# Mutating a minibinder against a GerMN domain-containing protein

The target was a GerMN domain-containing protein from Jeotgalibacillus.

Target sequence: MSVSPERHWFEVAPQVEEVLGGMFSEYNGVTLDLDPEPTRLILNTSFSQSTQNVEESLSELIYAANQTLINLGDIPEDESYIIVVKGENEEELLRHVFNYDTGY

Starting minibinder sequence: NVRRKIERIKKKLAKVLKLLNLPPKEVDLEEVLKSLKNIKRLLKKALKEAEREGDYEAQERAEIMINYVNWLIAKVEAKIKARQ

Predicted starting complex, target first:
């Protein structure tokens, strides 16, 4: 039948951290939040709301994280997930909901 | 069965992950580390049980979760050391 969803999240989260750690100096790592569904991939950063052009940086970070997930190619079909960017003091700065549709 | 045991362990891990998502001042890193080590122990038991039962999928799930928990333990240990 289908592959277990948590199997792929436990494998991809460390890989996302490694990839993003090489790209963004403000990036402090990744964590998962599995309950309730949908799964949240949490990107921890040192950004704050007062950072100039922070919205562009947050969008770039979310895009890079999602591209990494897509490139790894092991996301179960029709699984919704959320990428959350947290800033200093664990303040949520941005979130984006994704529905993954392979179509193929 | 072993698949149900792994699901219960996943729920324990989900609770520990929520603790790690709290503000740093509110997180008891030593207690989190203790919980992660206990989860690893339970996963190792589940892996041996899955091996005995020939349940290949349960074996793979347990191994993946153990690798993830080891990664978390290393990160938490680094945070504890950095507080010094």
């Amino acid at each position: 039948m289908s592959v277990s969803p948590e199997r792929h999240w436990f494998e991809v989260a460390p890989q996302v951290e490694e990839v993003l750690g090489g790209m963004f100096s403000e990036y402090n790592g990744v964590t998962l939040d599995l309950d309730p569904e949908p799964t949240r991939l949490i990107l921890n950063t040192s950004f704050s709301q007062s950072t100039q052009n922070v919205e562009e940086s947050l969008s770039e970070l979310i895009y890079a994280a999602n591209q990494t997930l897509i490139n790894l190619g092991d996301i179960p079909e029709d699984e919704s997930y959320i990428i959350v960017v947290k800033g200093e003091n664990e303040e949520e700065l941005l979130r984006h909901v994704f529905n993954y549709d392979t179509g193929y | 069965n072993v698949r149900r045991k792994i699901e219960r362990i996943k729920k324990k891990l989900a609770k520990v992950l929520k603790l790690l998502n709290l503000p740093p001042k509110e997180v008891d890193l030593e207690e989190v580390l203790k919980s992660l080590k206990n989860i690893k122990r339970l996963l190792k038991k589940a892996l041996k049980e899955a091996e005995r039962e020939g349940d290949y999928e349960a074996q793979e799930r347990a191994e993946i979760m153990i690798n993830y928990v080891n990664w978390l333990i290393a990160k938490v240990e680094a945070k504890i050391k950095a507080r010094q």

All structures here were computed rather than measured, so every effect on binding should be read as a prediction.

Round 1. L13F+I64V changed the binder's Leu13, which rested against target Phe10 from helix 1, and Ile64, which met target Glu11 from helix 3. Relative to the baseline, at this point the starting design, predicted binding deteriorated, and the pair was dropped. Phe13 still touched target Phe10, while Val64 reached target Arg7, Phe10 and Glu11. The larger ring gained no new partner and may have fitted less comfortably than leucine, but the round could not separate the two mutations.

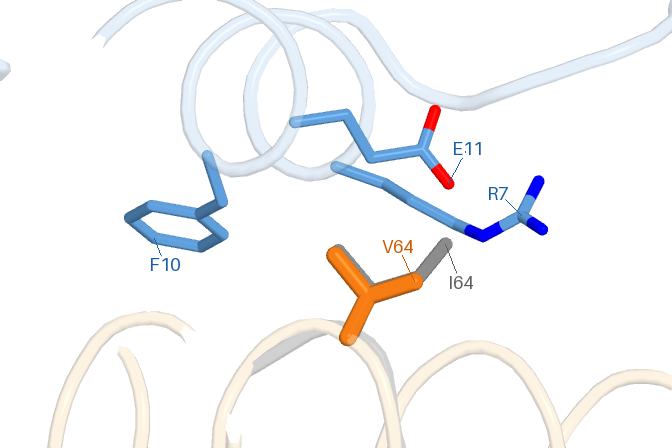
I64V beside target Arg7, Phe10 and Glu11, with the old side chain in gray, the new one in orange and target residues in blue. Throughout, dashed lines are the polar contacts of just the one model drawn; the discussion ignores those that don't recur across predictions.

Round 2. E7D+K81A altered Glu7 in the binder's helix 1 and Lys81 in helix 3, neither of which had a steady contact with the target. The model suggested that affinity stayed about where it was, so the baseline stood. Asp7 lay near the like charge of target Glu6, apparently at little cost, and Ala81 remained out of contact.

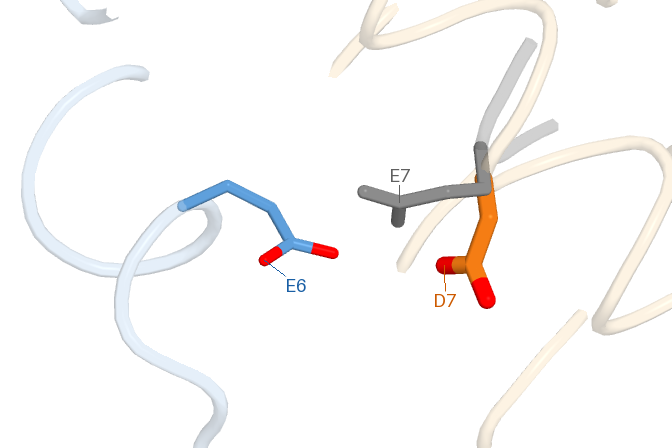
E7D shown with target Glu6.

Round 3. K10V+L17D replaced two helix 1 residues: Lys10, which formed a salt bridge with target Glu6, and Leu17, which lay against target Leu32 and Leu34. This binder was expected to bind more avidly and became the baseline. Val10 packed against target Glu6, and Asp17 retained only the contact with target Leu32. Elsewhere, binder Arg61 gained a hydrogen bond to target Ser4, and binder Trp71 reached target Ala13. Giving up a salt bridge and a hydrophobic contact would usually look costly, but the shorter side chains may have let helix 3 settle more closely.

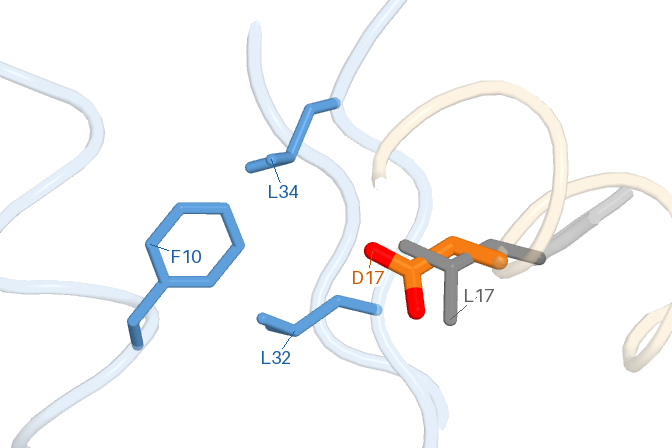
L17D shown with target Phe10, Leu32 and Leu34.

Round 4. V10R+Y68F changed binder Val10, next to target Glu6, and Tyr68, which sat in helix 3 against target Phe10, Pro14 and Leu32. The mutations made the modeled interaction far weaker and were discarded. Arg10 formed a salt bridge with target Glu6 and touched target Phe10, but Phe68 lost target Pro14. Binder Glu60 also stopped packing against target Arg7, and binder Arg61 lost its hydrogen bond to target Ser4. Either the long arginine or the missing tyrosine hydroxyl could have unsettled helix 3, and the added salt bridge did not compensate.

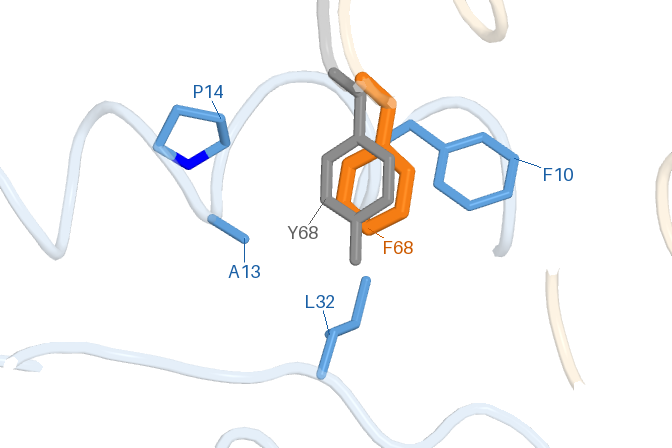
Y68F shown with target Phe10, Ala13, Pro14 and Leu32.

Round 5. Y68F+W71F altered neighboring aromatic residues on the binder's helix 3. Tyr68 covered target Phe10, Pro14 and Leu32, while Trp71 lay over target Ala13, Pro14 and Glu17 and hydrogen-bonded to that glutamate. Against the baseline, the pair was predicted to give a much poorer binder, and it was not kept. The variant could not be placed reliably on the target, so its contacts were unknown. Phenylalanine lacks both the tyrosine hydroxyl and the tryptophan NH, and the loss of polar groups and ring surface was a plausible cause.

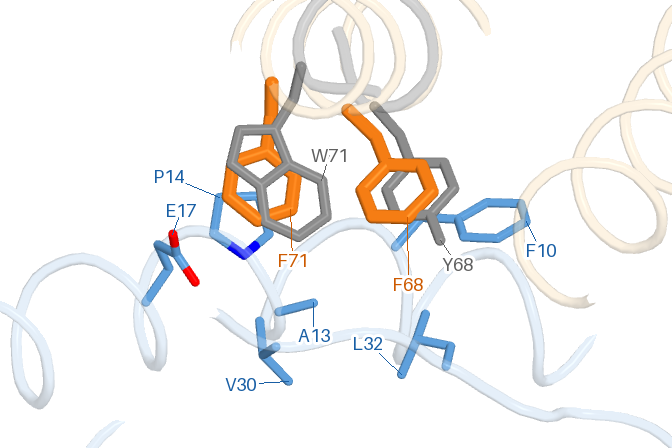
W71F and Y68F shown with target Phe10, Ala13, Pro14, Glu17, Val30 and Leu32.

Round 6. D17K+E57K reversed the charges of binder Asp17, which touched target Leu32, and Glu57, which only grazed target Met1, Ser2 and Val3 from helix 3. The variant was judged likely to bind far less avidly, leaving the baseline in place. No trustworthy binding arrangement emerged, and the modest original contacts did not explain so large an effect. The target is acidic overall, yet adding positive charge at these sites did not help.

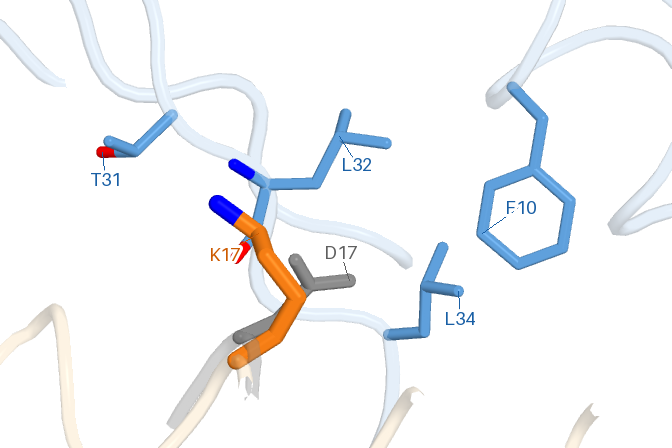
D17K, with the variant laid onto the earlier design's pose, near target Phe10, Thr31, Leu32 and Leu34.

Round 7. R3W+L13I changed two residues in the binder's helix 1: Arg3, with no lasting target contact, and Leu13, against target Phe10. Computed binding persisted essentially unchanged, and the baseline was retained. Trp3 found no partner, while Ile13 preserved the contact with target Phe10, as might be expected of a similarly sized hydrophobic residue. Binder Glu60 and Ile64 no longer packed against target Arg7, and binder Arg61 lost its salt bridge to target Glu6, with no evident net penalty.

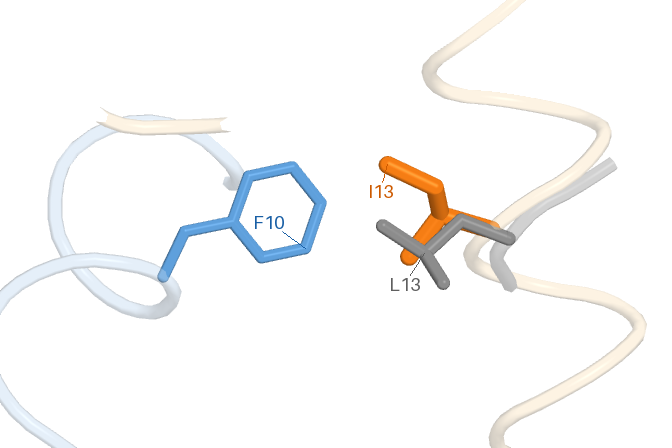
L13I shown with target Phe10.

Round 8. R3F+I64W put aromatic rings in place of the binder's noncontacting Arg3 and of Ile64, which in this baseline touched target Arg7, Phe10 and Glu11. The model suggested lower affinity than before, so neither mutation was carried forward. Phe3 made no steady contact, Trp64 touched only target Glu11, and binder Glu60 lost its packing against target Arg7. Because a ring at position 3 had been tolerated in round 7, Trp64 was the likelier cause, perhaps being too bulky to nestle against the target helix.

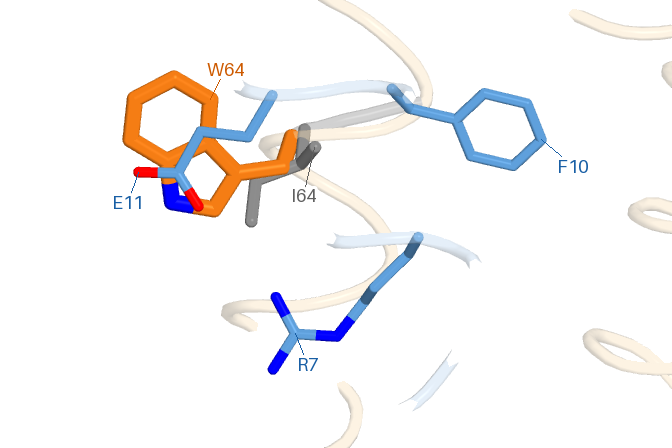
I64W shown with target Arg7, Phe10 and Glu11.

Round 9. Y68F+K75G paired a change at binder Tyr68, over target Phe10, Pro14 and Leu32, with one at Lys75 farther along helix 3. That lysine formed a salt bridge with target Glu17 and a hydrogen bond to the backbone of target Val30. The resulting binder was expected to bind much less avidly than the baseline and was set aside. Its position on the target was uncertain. Glycine cannot make either lysine interaction and tends to destabilize helices. However, every variant containing Y68F had fared very poorly, which also cast suspicion on that mutation, although it was never tested alone.

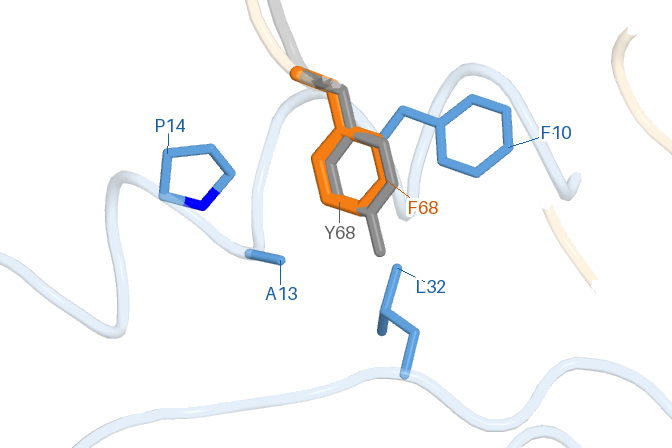
Y68F shown with target Phe10, Ala13, Pro14 and Leu32.

Round 10. L19I+E60D changed binder Leu19, a helix 1 residue without steady target contact, and Glu60 in helix 3, which both packed against target Arg7 and formed a salt bridge with it. The pair made the predicted interaction stronger and entered the baseline. Ile19 stayed out of contact, and Asp60 kept the salt bridge without the packing. A shorter, less flexible acid may have paired with the arginine at a lower entropic cost, though an indirect contribution from Ile19 remained possible.

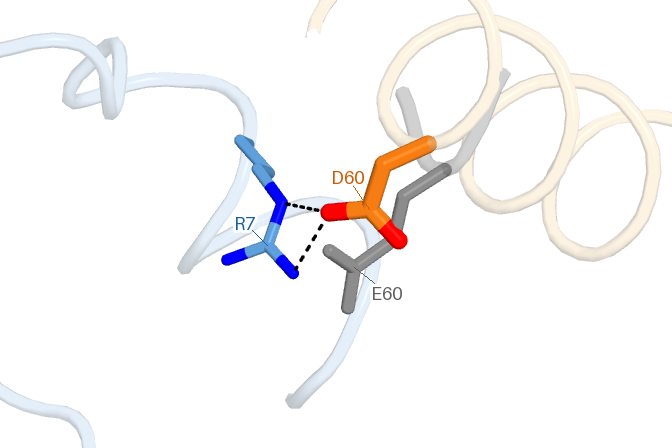
E60D shown with target Arg7.

Round 11. L13I+D17S revisited the binder's helix 1, where Leu13 met target Phe10 and Asp17 met target Leu32. The combination was predicted to leave a poorer binder than the baseline and was not adopted. Ile13 still lay against target Phe10, but Ser17 only brushed target Leu32. Since L13I had been tolerated in round 7, the serine was the more probable cause, perhaps because it was too small to maintain that contact or lacked aspartate's charge.

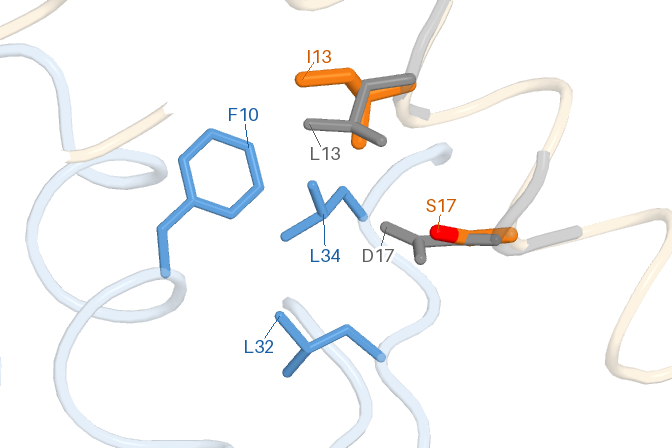
D17S and L13I shown with target Phe10, Leu32 and Leu34.

Round 12. K18W+W71Y altered both binding helices. Binder Lys18 formed a salt bridge with target Asp33, lay against target Asp35 and hydrogen-bonded to its backbone, all near the like charge of target Arg40. Binder Trp71 covered target Ala13, Pro14 and Glu17, with a hydrogen bond to the last. The variant was considered likely to bind far less avidly, and the baseline held. The modeling gave no dependable complex. Tryptophan could not have supplied lysine's charge beside the aspartates, and tyrosine may not have matched the indole's reach, so either mutation could have been responsible.

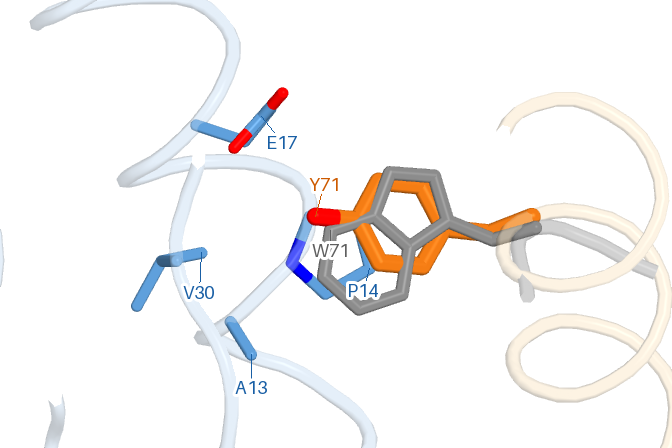
W71Y shown with target Ala13, Pro14, Glu17 and Val30.

Round 13. I64V+R83S changed binder Ile64, now touching target Arg7 and Glu11, and Arg83, which lay at the end of helix 3 without steady target contact. Predicted binding improved, and both mutations joined the baseline. Val64 touched target Phe10 as well as Arg7 and Glu11, while Ser83 remained out of contact. The smaller side chain may have allowed a snugger fit, although Ser83 could have contributed indirectly. In hindsight, this pointed toward L13F as the liability in round 1, with the caveat that the baseline had since changed.

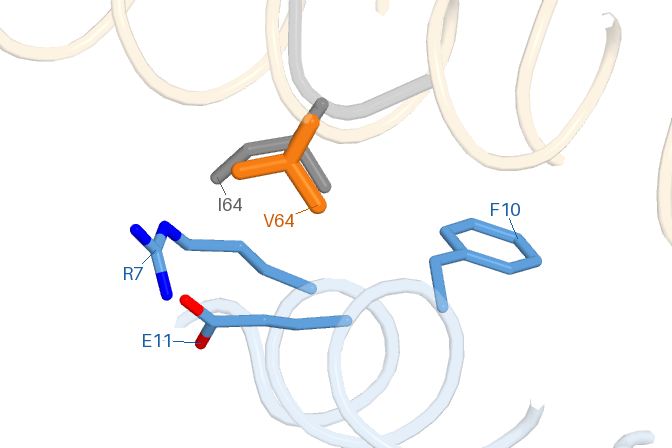
I64V shown with target Arg7, Phe10 and Glu11.

Round 14. V10Y+P24G replaced binder Val10, against target Glu6, and Pro24, a loop residue resting on target Glu90. The model suggested that affinity fell below that of the baseline, so the pair was dropped. The binder shifted, with Tyr10 touching target Phe10 and Leu34 and hydrogen-bonding to the Leu34 backbone, while Gly24 lost contact. Binder Lys11 gained a salt bridge to target Asp35, and binder Glu7 moved from one like charge, target Glu6, to another, Asp35. Binder Leu13 left target Phe10, and binder Asp17 exchanged target Leu32 for Thr31. The bulky ring or the looser loop may have displaced helix 1, gaining new contacts at the expense of better ones.

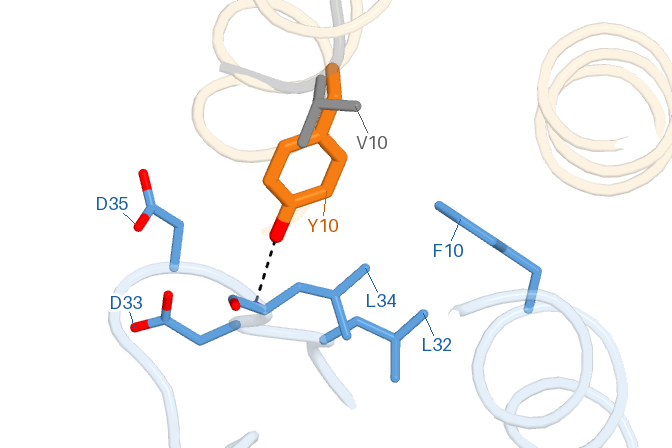
V10Y, with the old binder laid onto the new pose, near target Phe10, Leu32, Asp33, Leu34 and Asp35.

Round 15. N21R+E57L changed binder Asn21 in helix 1, which hydrogen-bonded to target Thr31 and the backbone of target Leu32, and Glu57, which just skimmed target Ser2. This binder was expected to bind much less avidly and was not retained. Leu57 made no steady contact. Arg21 kept the backbone hydrogen bond but lost target Thr31, instead lying against target Asp33 in a salt bridge. Binder Lys18 lost its own bonds to target Asp33 and Asp35, and binder Asp17 left target Leu32. The arginine seemed to compete with Lys18 for a partner, although both variants lacking Glu57 had fared very poorly, so that loss may also have mattered.

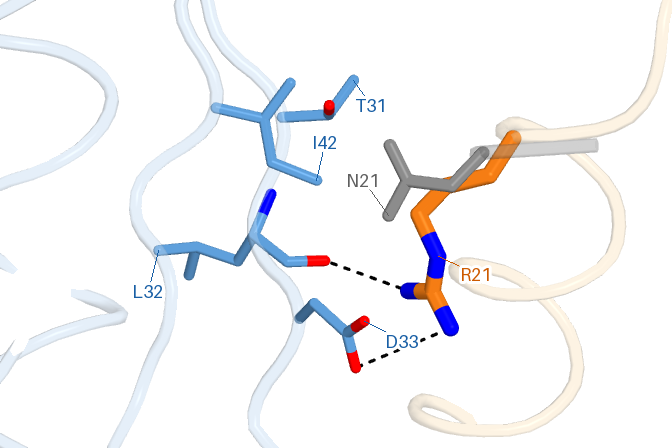
N21R shown with target Thr31, Leu32, Asp33 and Ile42.

Round 16. V10I+D60E added one carbon each to binder Val10, against target Glu6, and Asp60, in its salt bridge with target Arg7. Relative to the baseline, the modeled interaction became weaker, and the mutations were discarded. Ile10 still touched target Glu6, while Glu60 kept the salt bridge and packed against target Arg7 again. The contacts did not explain the decline, but it was consistent with earlier hints that shorter side chains suited both positions.

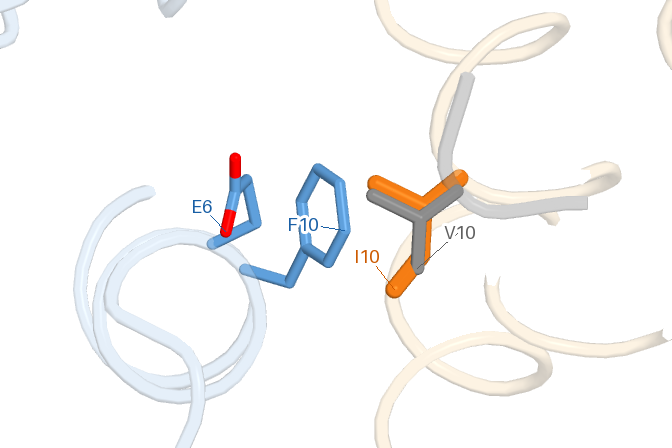
V10I shown with target Glu6 and Phe10.

The best design was the baseline established in round 13, carrying K10V+L17D+L19I+E60D+I64V+R83S. It was predicted to bind far better than the starting design, and its interface was modeled with confidence.

Final minibinder sequence: NVRRKIERIVKKLAKVDKILNLPPKEVDLEEVLKSLKNIKRLLKKALKEAEREGDYEAQDRAEVMINYVNWLIAKVEAKIKASQ

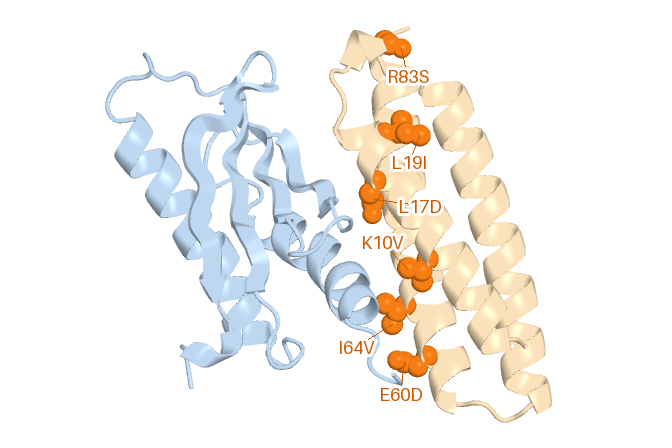
The whole final complex, with the target in pale blue, the binder in pale orange and side chains that differ from the start as orange spheres.

For this target, the predictions favored a hydrophobic center flanked by well-placed polar groups. Binder Leu13, Val64, Met65 and Tyr68 surrounded target Phe10, while Tyr68 and Trp71 covered target Pro14. Position 13 appeared to suit leucine or isoleucine, and position 64 a compact valine. Every variant that replaced Tyr68 or Trp71 fared far worse, which argued for keeping both rings with their polar groups.

Around that center, the predictions favored binder Lys18 beside target Asp33 and Asp35, Asn21 bonded to the target strand at Thr31 and Leu32, and Lys75 paired with target Glu17. Binder Asp60 and Arg61 complemented target Arg7 and Glu6. Valine at binder position 10 and aspartate at 17 belonged to the best combinations tried, and Pro24 and Glu57 seemed worth preserving. The changes to avoid were extra bulk at positions 10 and 64, charge reversal at 17 and 57, and new salt bridges that displaced existing contacts. Because all mutations were made in pairs, each single-position preference remained an inference.